Designing a nanobody against D,D-heptose 1,7-bisphosphate phosphatase

The target is D,D-heptose 1,7-bisphosphate phosphatase from the Bacteroidota/Chlorobiota group: MNKALFLDRDGIVNRRIVGGYVRTPEEFELLDDVLPLIRAGRRAGMLLVLITNQQGVGKELMTDDELDDVHDHMQAMLAVRAGTMLDDIYVCTDLEGSGSLRRKPNPGMLLEAIADHDIDPGESWFVGDSISDAQAGRSAGVRTLLVGAFPPDAADVVVATLDTATKKIFGDL

The starting nanobody, numbered sequentially like the target, is: QVQLVESGGGLVQAGGSLRLSCAASGFTRKGLLMYWYRQAPGKEREWVAAILSLLDYIEYADSVKGRFTISRDNAKNTVYLQMNSLKPEDTAVYYCYVDRSRDYWGQGTQVTVSA

Modelled complex:
């Protein structure tokens, strides 16, 4: 069985656009603080898998092709800046409130990845910046880390910044 | 070529049972979240049950919990919906559905529950 480092996109890999969506490569701002985490996950032999809700597509504020362009740009930047690309990308474009089992906080995308890649969820981590990430991870049996101002019981690990996530997952943890 | 083929619908009296089948072929990914939906005349399609292949993940809509059971035969690539204690309000066309990179729908199978 494989181990995976699951990553949310907005707020973890790229800076979140408040009140909007990243719709083009020019709007994509990589967060430098994720790079040590990605490098450490690769060094540990973990699969690197993106799990992202992108309802901007479902709202018709951008197309599937435009989202693909954003993700191609992201992978090119990660290849240069982290020395590796992500191994797979899981996207849900369903609207909030649609009842989607794939859309976080539901675990569907994580469970699809677990089945596709023969992943051991108990030996894997999901790193996110919202409660829905932790809820999805918990429902899929994946260890959870939240970045931000959260109560300690919101996830298995809560850190204030991405800088400390690598030490918590790969250091004395 | 991706195909979803439903079977097992029919006419049944209230309180009776039916077993629906959905045979899936042509998918390349293993981790498929497979759904049963239904659509009654004049209503929107509604979600009924879901199962993820290869894992123990099953969900039901509240209206069918305790009466319907979803299951999978991995050797046959077939998902089943066992419907017990059927009510007239269960009358609908039942569809098999997969949502990955595209929406894949079967053609549907009619279930009619008479009073």
């Amino acid at each position: 069985m494989n181990k995976a480092l699951f990553l949310d996109r907005d707020g973890i890999v790229n800076r979140r656009i408040v009140g909007g969506y990243v719709r083009t490569p020019e709007e994509f701002e990589l967060l430098d603080d994720v790079l040590p985490l990605i490098r450490a996950g690769r060094r540990a032999g973990m699969l690197l898998v993106l799990i992202t809700n992108q309802q901007g597509v479902g709202k018709e504020l951008m197309t599937d092709d435009e989202l693909d362009d954003v993700h191609d740009h992201m992978q090119a930047m990660l290849a240069v800046r982290a020395g590796t690309m992500l191994d797979d990308i899981y996207v849900c474009t369903d609207l909030e409130g649609s009842g989607s089992l794939r859309r976080k906080p539901n675990p569907g995308m994580l469970l699809e990845a677990i089945a596709d890649h023969d992943i051991d969820p108990g030996e894997s981590w999901f790193v996110g910046d919202s409660i829905s990430d932790a809820q999805a991870g918990r429902s899929a049996g994946v260890r959870t880390l939240l970045v931000g101002a959260f109560p300690p019981d919101a996830a298995d690990v809560v850190v204030a910044t991405l800088d400390t996530a690598t030490k918590k997952i790969f250091g004395d943890l | 070529q991706v195909q979803l083929v439903e079977s097992g619908g029919g006419l049944v009296q209230a309180g009776g049972s039916l077993r629906l089948s959905c045979a899936a072929s042509g998918f390349t990914r293993k981790g498929l979240l497979m759904y049963w939906y239904r659509q009654a005349p004049g209503k929107e399609r509604e979600w009924v049950a879901a199962i993820l292949s290869l894992l123990d993940y099953i969900e039901y809509a509240d209206s069918v919990k305790g009466r319907f059971t979803i299951s999978r035969d991995n050797a046959k690539n077939t998902v089943y919906l066992q419907m017990n204690s059927l009510k007239p309000e269960d009358t609908a066309v039942y569809y098999c559905y997969v949502d990955r990179s595209r929406d894949y729908w079967g053609q549907g199978t009619q279930v009619t529950v008479s009073a």

All structures and effects on binding described here are computed predictions, not measurements.

The first candidate is Y35S/D99W. In the binder, Tyr35 of CDR1 rests on target Leu101, while Asp99 of CDR3 lies against target Arg102, near the like charge of target Asp94. Predicted affinity decreases sharply, and no reliable pose emerges. Serine may be too small to cover the leucine, or tryptophan too bulky for its site.

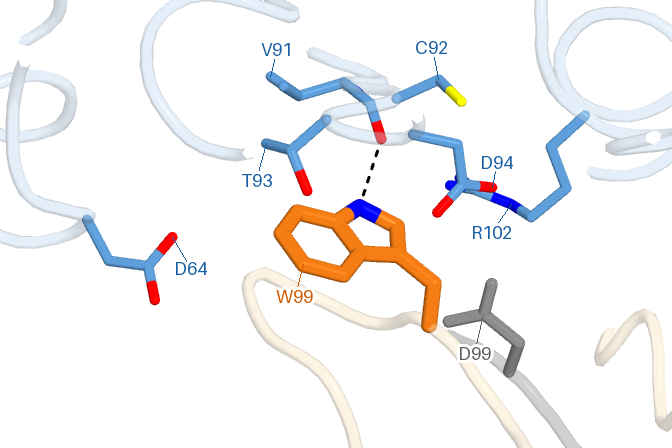
D99W near target Thr93, Asp94 and Arg102, with the old side chain gray, the new one orange and target residues blue. In every panel, a dashed line is a polar contact in that particular model; the description keeps to bonds found in a majority of the models.

Next comes S53G/L55M, in CDR2. Binder Ser53 grazes target Ala115, and Leu55 sits on a helical patch formed by target Leu111, Ile114 and Ala115. This candidate scores far below the starting design. Its placement is uncertain, but glycine could loosen the loop, and flexible methionine may fit the patch less snugly than leucine.

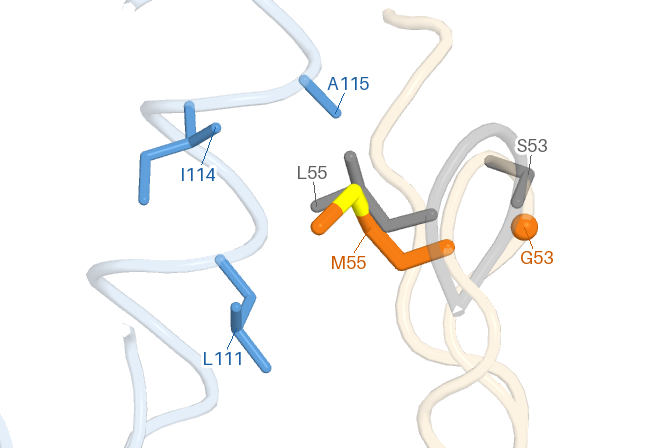
S53G and L55M beside target Leu111, Ile114 and Ala115.

In K30H/R100M, the binder changes Lys30, whose backbone hydrogen-bonds to target Asp116, and Arg100, which forms salt bridges with target Glu112 and Asp116. The swaps are predicted to destabilize the complex greatly, leaving no dependable model. Both remove positive charge near an acidic surface, although their separate effects are unknown.

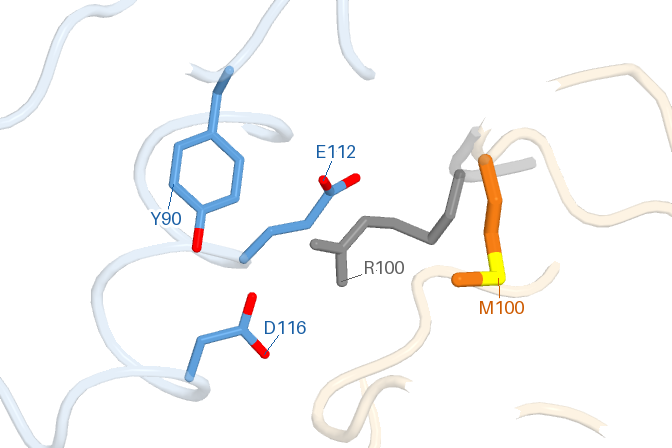
R100M with target Tyr90, Glu112 and Asp116.

D99H/R100K alters neighboring CDR3 residues: Asp99, close to target Asp94 and Arg102, and Arg100, paired with target Glu112 and Asp116. It is expected to hurt considerably, and the binder finds no convincing position. Removing the acid at 99 while keeping a positive charge at 100 is apparently not enough.

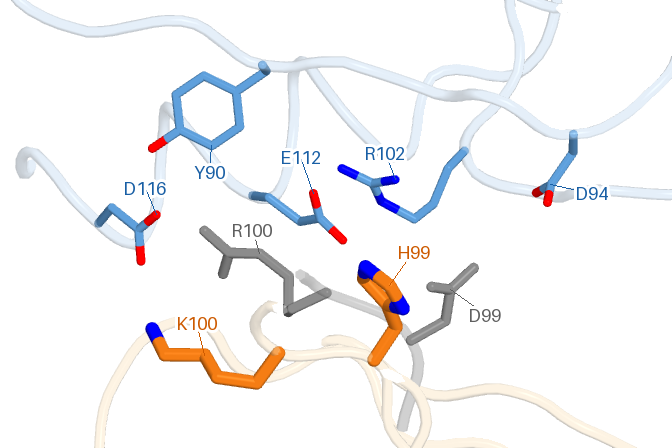
D99H/R100K laid onto the earlier pose, near target Asp94, Arg102, Glu112 and Asp116.

Y35F/Y57L replaces binder Tyr35, on target Leu101, and the CDR2 residue Tyr57, on target Pro107 and Leu111. Predicted affinity falls steeply. The resulting pose is too uncertain to interpret, though leucine may cover less of that nonpolar surface than an aromatic ring does.

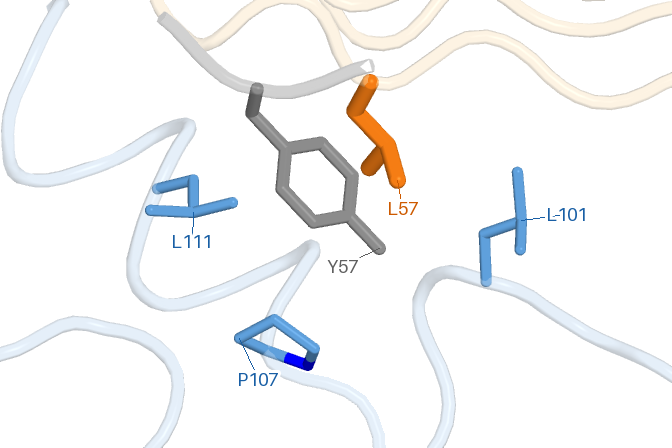
Y57L next to target Leu101, Pro107 and Leu111.

S53I/D99Y returns to binder Ser53, at the edge of target Ala115, and Asp99, beside target Asp94 and Arg102. The pair is expected to enhance affinity greatly and becomes the current lead. Ile53 still only brushes Ala115, but Tyr99 lies against target Val91, Thr93 and Arg102 and hydrogen-bonds to target Asp64. Binder Leu33 also gains contact with target Arg102 and Glu112, including a backbone hydrogen bond to the latter. Tyrosine probably relieves charge repulsion while filling the site, though neither swap is tested alone. The earlier tryptophan and histidine may fit differently, or may have been undermined by their partner swaps.

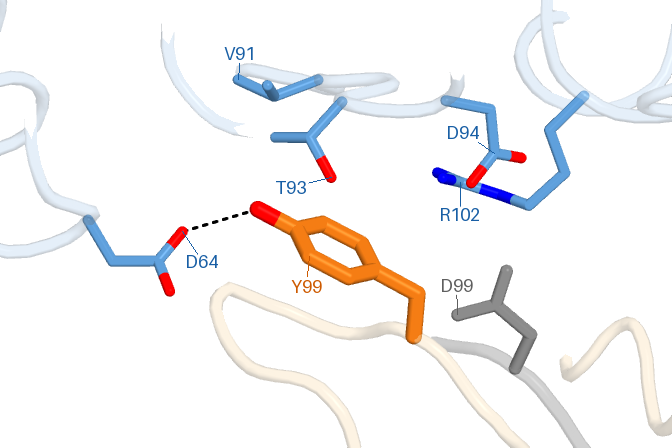
D99Y among target Asp64, Val91, Thr93, Asp94 and Arg102.

Built on that lead, L55Y/R102K changes binder Leu55, now on target Leu111 and Ala115, and the binder's own Arg102. This CDR3 arginine touches target Asp64 and forms salt bridges with target Asp65 and Asp68. The candidate scores far below the current lead and lacks a trustworthy pose. Tyrosine may crowd the leucine's site, and lysine may span the aspartates less well than arginine's broad guanidinium group.

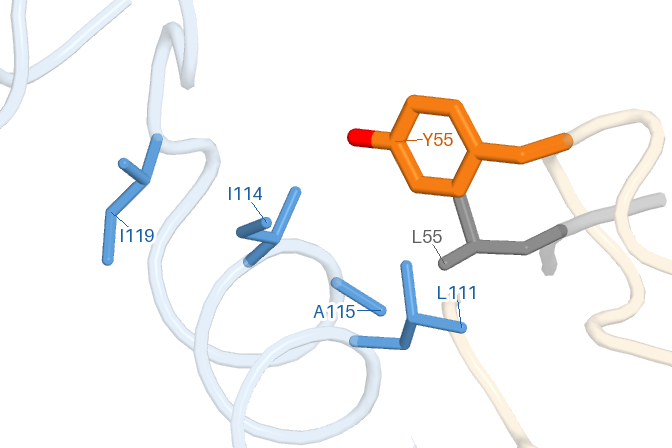
L55Y against target Leu111, Ile114 and Ala115.

L33D/S101N involves binder Leu33, which contacts target Arg102 and Glu112, and binder Ser101, which just reaches target Asp64. A large decrease in affinity is predicted, with no clear binding arrangement. A plausible cause is that aspartate exchanges a hydrophobic side chain for a negative charge beside Glu112.

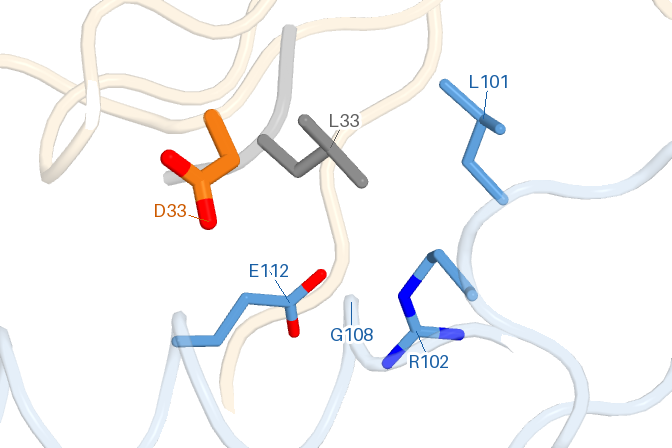
L33D near target Leu101, Arg102, Gly108 and Glu112.

Both swaps in G31W/Y35M fall in CDR1. The backbone of Gly31 hydrogen-bonds to target Asp116, while Tyr35 leans on target Leu101 and now also hydrogen-bonds to its backbone. Together they are expected to reduce affinity severely, and the complex cannot be modelled with confidence. Tryptophan may not fit where the loop approaches the helix so closely, and methionine lacks a flat ring to lay on Leu101.

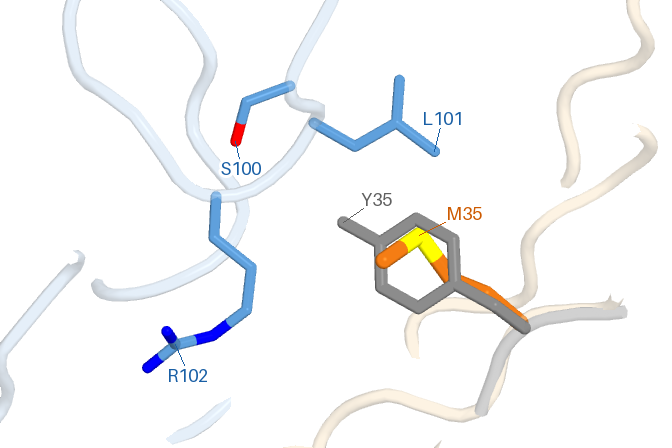
Y35M laid onto the earlier pose, beside target Ser100, Leu101 and Arg102.

R29S/Y99N removes two long binder side chains. Arg29 of CDR1 forms salt bridges with target Asp88 and Asp116 and a hydrogen bond with target Tyr90; Tyr99 contacts target Asp64, Val91, Thr93 and Arg102. The candidate is predicted to destabilize the complex heavily. No credible pose remains, perhaps because serine cannot pair charges and asparagine cannot fill the space of the ring.

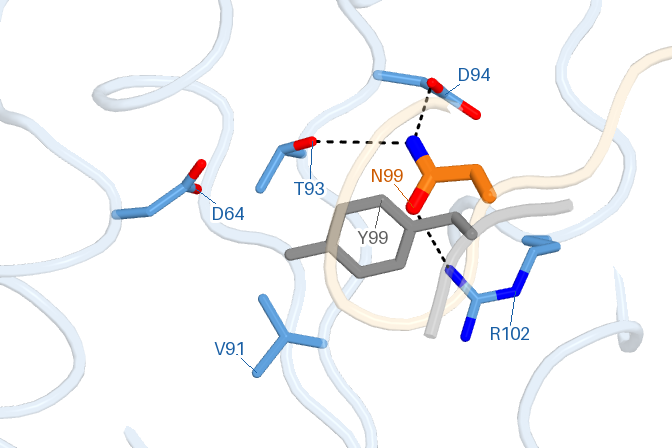
Y99N with target Asp64, Val91, Thr93 and Arg102.

Y35F/E59D makes two conservative swaps around target Leu101, which both binder Tyr35 and the CDR2 residue Glu59 touch. Predicted affinity drops far below that of the current lead, and the binder's placement is unresolved. Phenylalanine gives up the hydrogen bond to the target backbone, while the shorter aspartate may no longer reach the leucine.

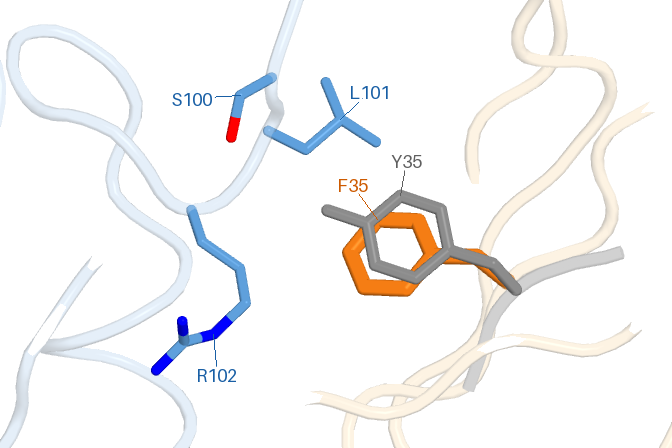
Y35F near target Ser100, Leu101 and Arg102.

Y35F/L54A pairs the same swap at binder Tyr35, on target Leu101, with one at Leu54, which skims target Ala115. This combination scores above the current lead and replaces it. Phe35 loses the hydrogen bond but now contacts target Arg102 as well as Leu101, and Ala54 remains marginal. Binder Lys30 settles against target Ala115 and Leu55 regains target Ile114, while the backbone hydrogen bonds of Lys30 and Leu33 disappear. Improved packing may outweigh those losses. Since phenylalanine is acceptable here, the earlier declines with Y35F may stem from Y57L and E59D, or Phe35 may need Ala54 alongside it.

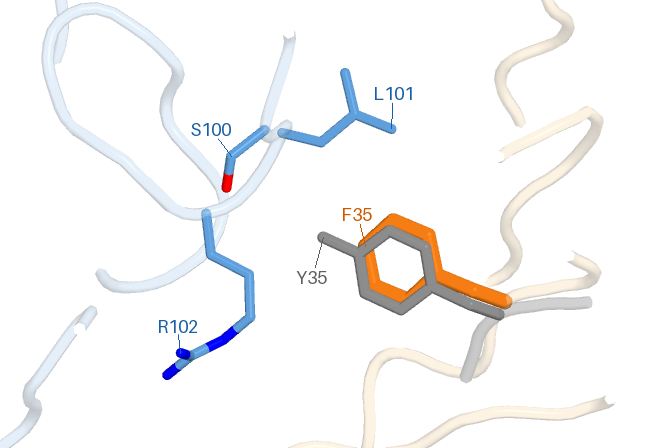
Y35F alongside target Ser100, Leu101 and Arg102.

F35Y/Y99Q changes binder Phe35, on target Leu101 and Arg102, and Tyr99, which now rests on target Val91, Thr93 and Arg102 without its bond to Asp64. These swaps are expected to hurt substantially. Tyr35 recovers its hydrogen bond to the Leu101 backbone, and Gln99 hydrogen-bonds to target Thr93, Asp94 and Arg102. However, packing against Val91 and Thr93 is lost, and binder Arg100 comes near the like charge of target Arg102. Tyr35 served in an earlier lead, so glutamine is the likelier cause: extra hydrogen bonds seem a poor substitute for the tyrosine ring.

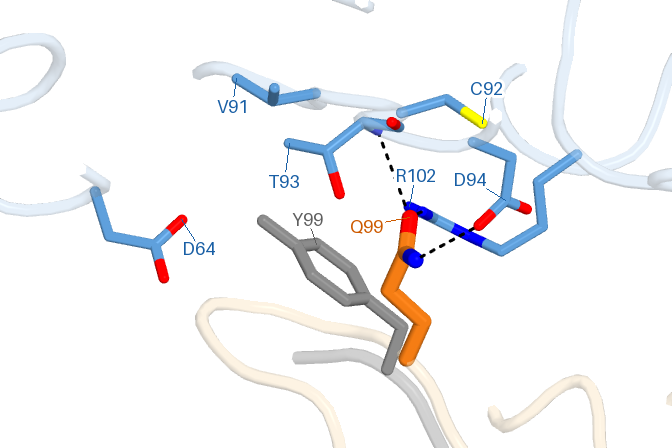
Y99Q among target Val91, Thr93, Asp94 and Arg102.

R100L/D103N removes opposite charges from CDR3. Binder Arg100 forms a salt bridge with target Asp116, whereas Asp103 has no consistent partner on the target. Predicted affinity increases, making this the current lead. Leu100 has no lasting target contact, but Asn103 hydrogen-bonds to target Thr93. In CDR1, Lys30 gains contact with target Asp116, Leu33 reaches target Gly108 and restores its backbone bond to Glu112, and Arg29 loses its salt bridge to target Asp88. The neutral amide may suit the neighborhood of target Asp94 better than an acid does. Arg100 appears dispensable in this setting, so the earlier declines with methionine and lysine may reflect their partner swaps or the different background.

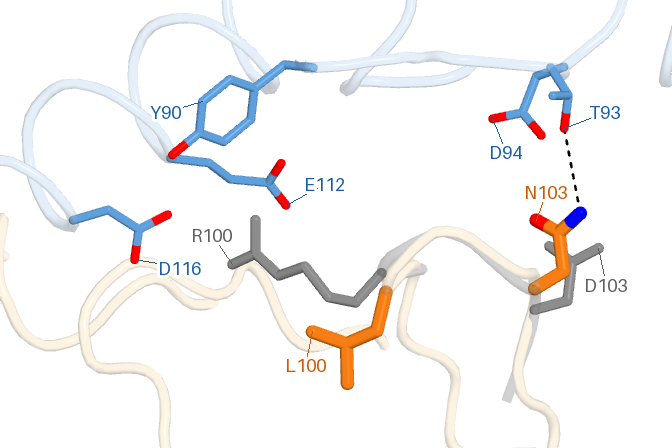
R100L and D103N with target Thr93, Asp94, Glu112 and Asp116.

G31R/L32I alters binder Gly31, still bonded through its backbone to target Asp116, and Leu32, which lightly touches target Glu112 and Asp116. The candidate scores far below the current lead and yields no reliable pose. Arginine would seem to complement these acids, but this result and the one with tryptophan suggest little room at position 31. Both came with a second swap, so that remains an inference.

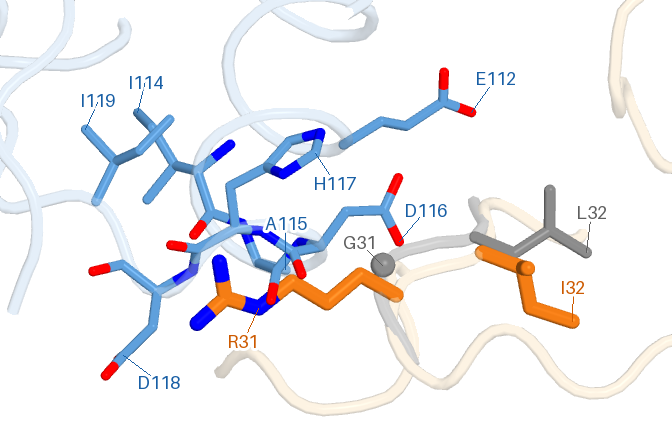
G31R/L32I laid onto the earlier pose, near target Glu112, Ala115 and Asp116.

The best design overall is the R100L/D103N candidate, which carries Y35F/S53I/L54A/D99Y/R100L/D103N relative to the start. It scores far above the starting nanobody and has a confidently predicted interface.

Its sequence is: QVQLVESGGGLVQAGGSLRLSCAASGFTRKGLLMFWYRQAPGKEREWVAAILIALDYIEYADSVKGRFTISRDNAKNTVYLQMNSLKPEDTAVYYCYVYLSRNYWGQGTQVTVSA

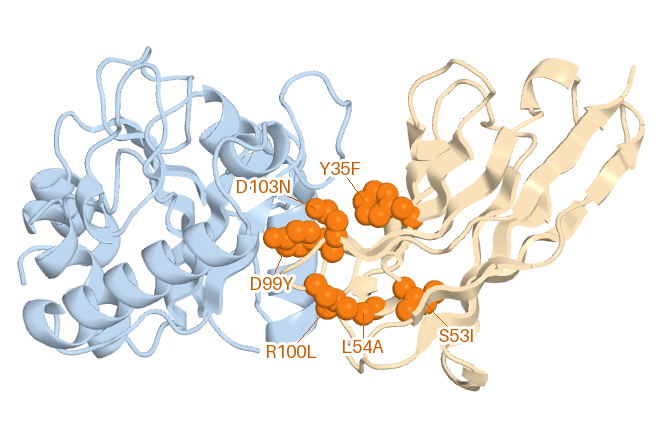
The final complex, with the target pale blue, the binder pale orange and side chains that differ from the start as orange spheres.

For this target, the predictions favor hydrophobic packing flanked by arginines that meet acidic patches. Binder Tyr99 covers target Val91, Thr93 and Arg102, with neutral Asn103 bonding to Thr93. An aromatic ring at binder position 35, together with Glu59 and framework Trp47, surrounds target Leu101. Binder Leu33, Leu52, Leu55 and Tyr57 cover the target helix from Gly108 to Ala115. At the edges, binder Arg29 pairs with target Glu112 and Asp116, binder Arg102 pairs with target Asp65 and Asp68, and Gly31 brings the binder backbone to Asp116. Binder positions 53, 54 and 100 make little direct contact.

The predictions disfavor bulk at binder position 31, an acid at 33 or 99, smaller polar replacements for Tyr99, and changes to Leu55 or the flanking arginines. Shortening Tyr57 or Glu59 also looks risky. Because every swap is tested with a partner, these preferences are firmer for the combinations than for any single residue.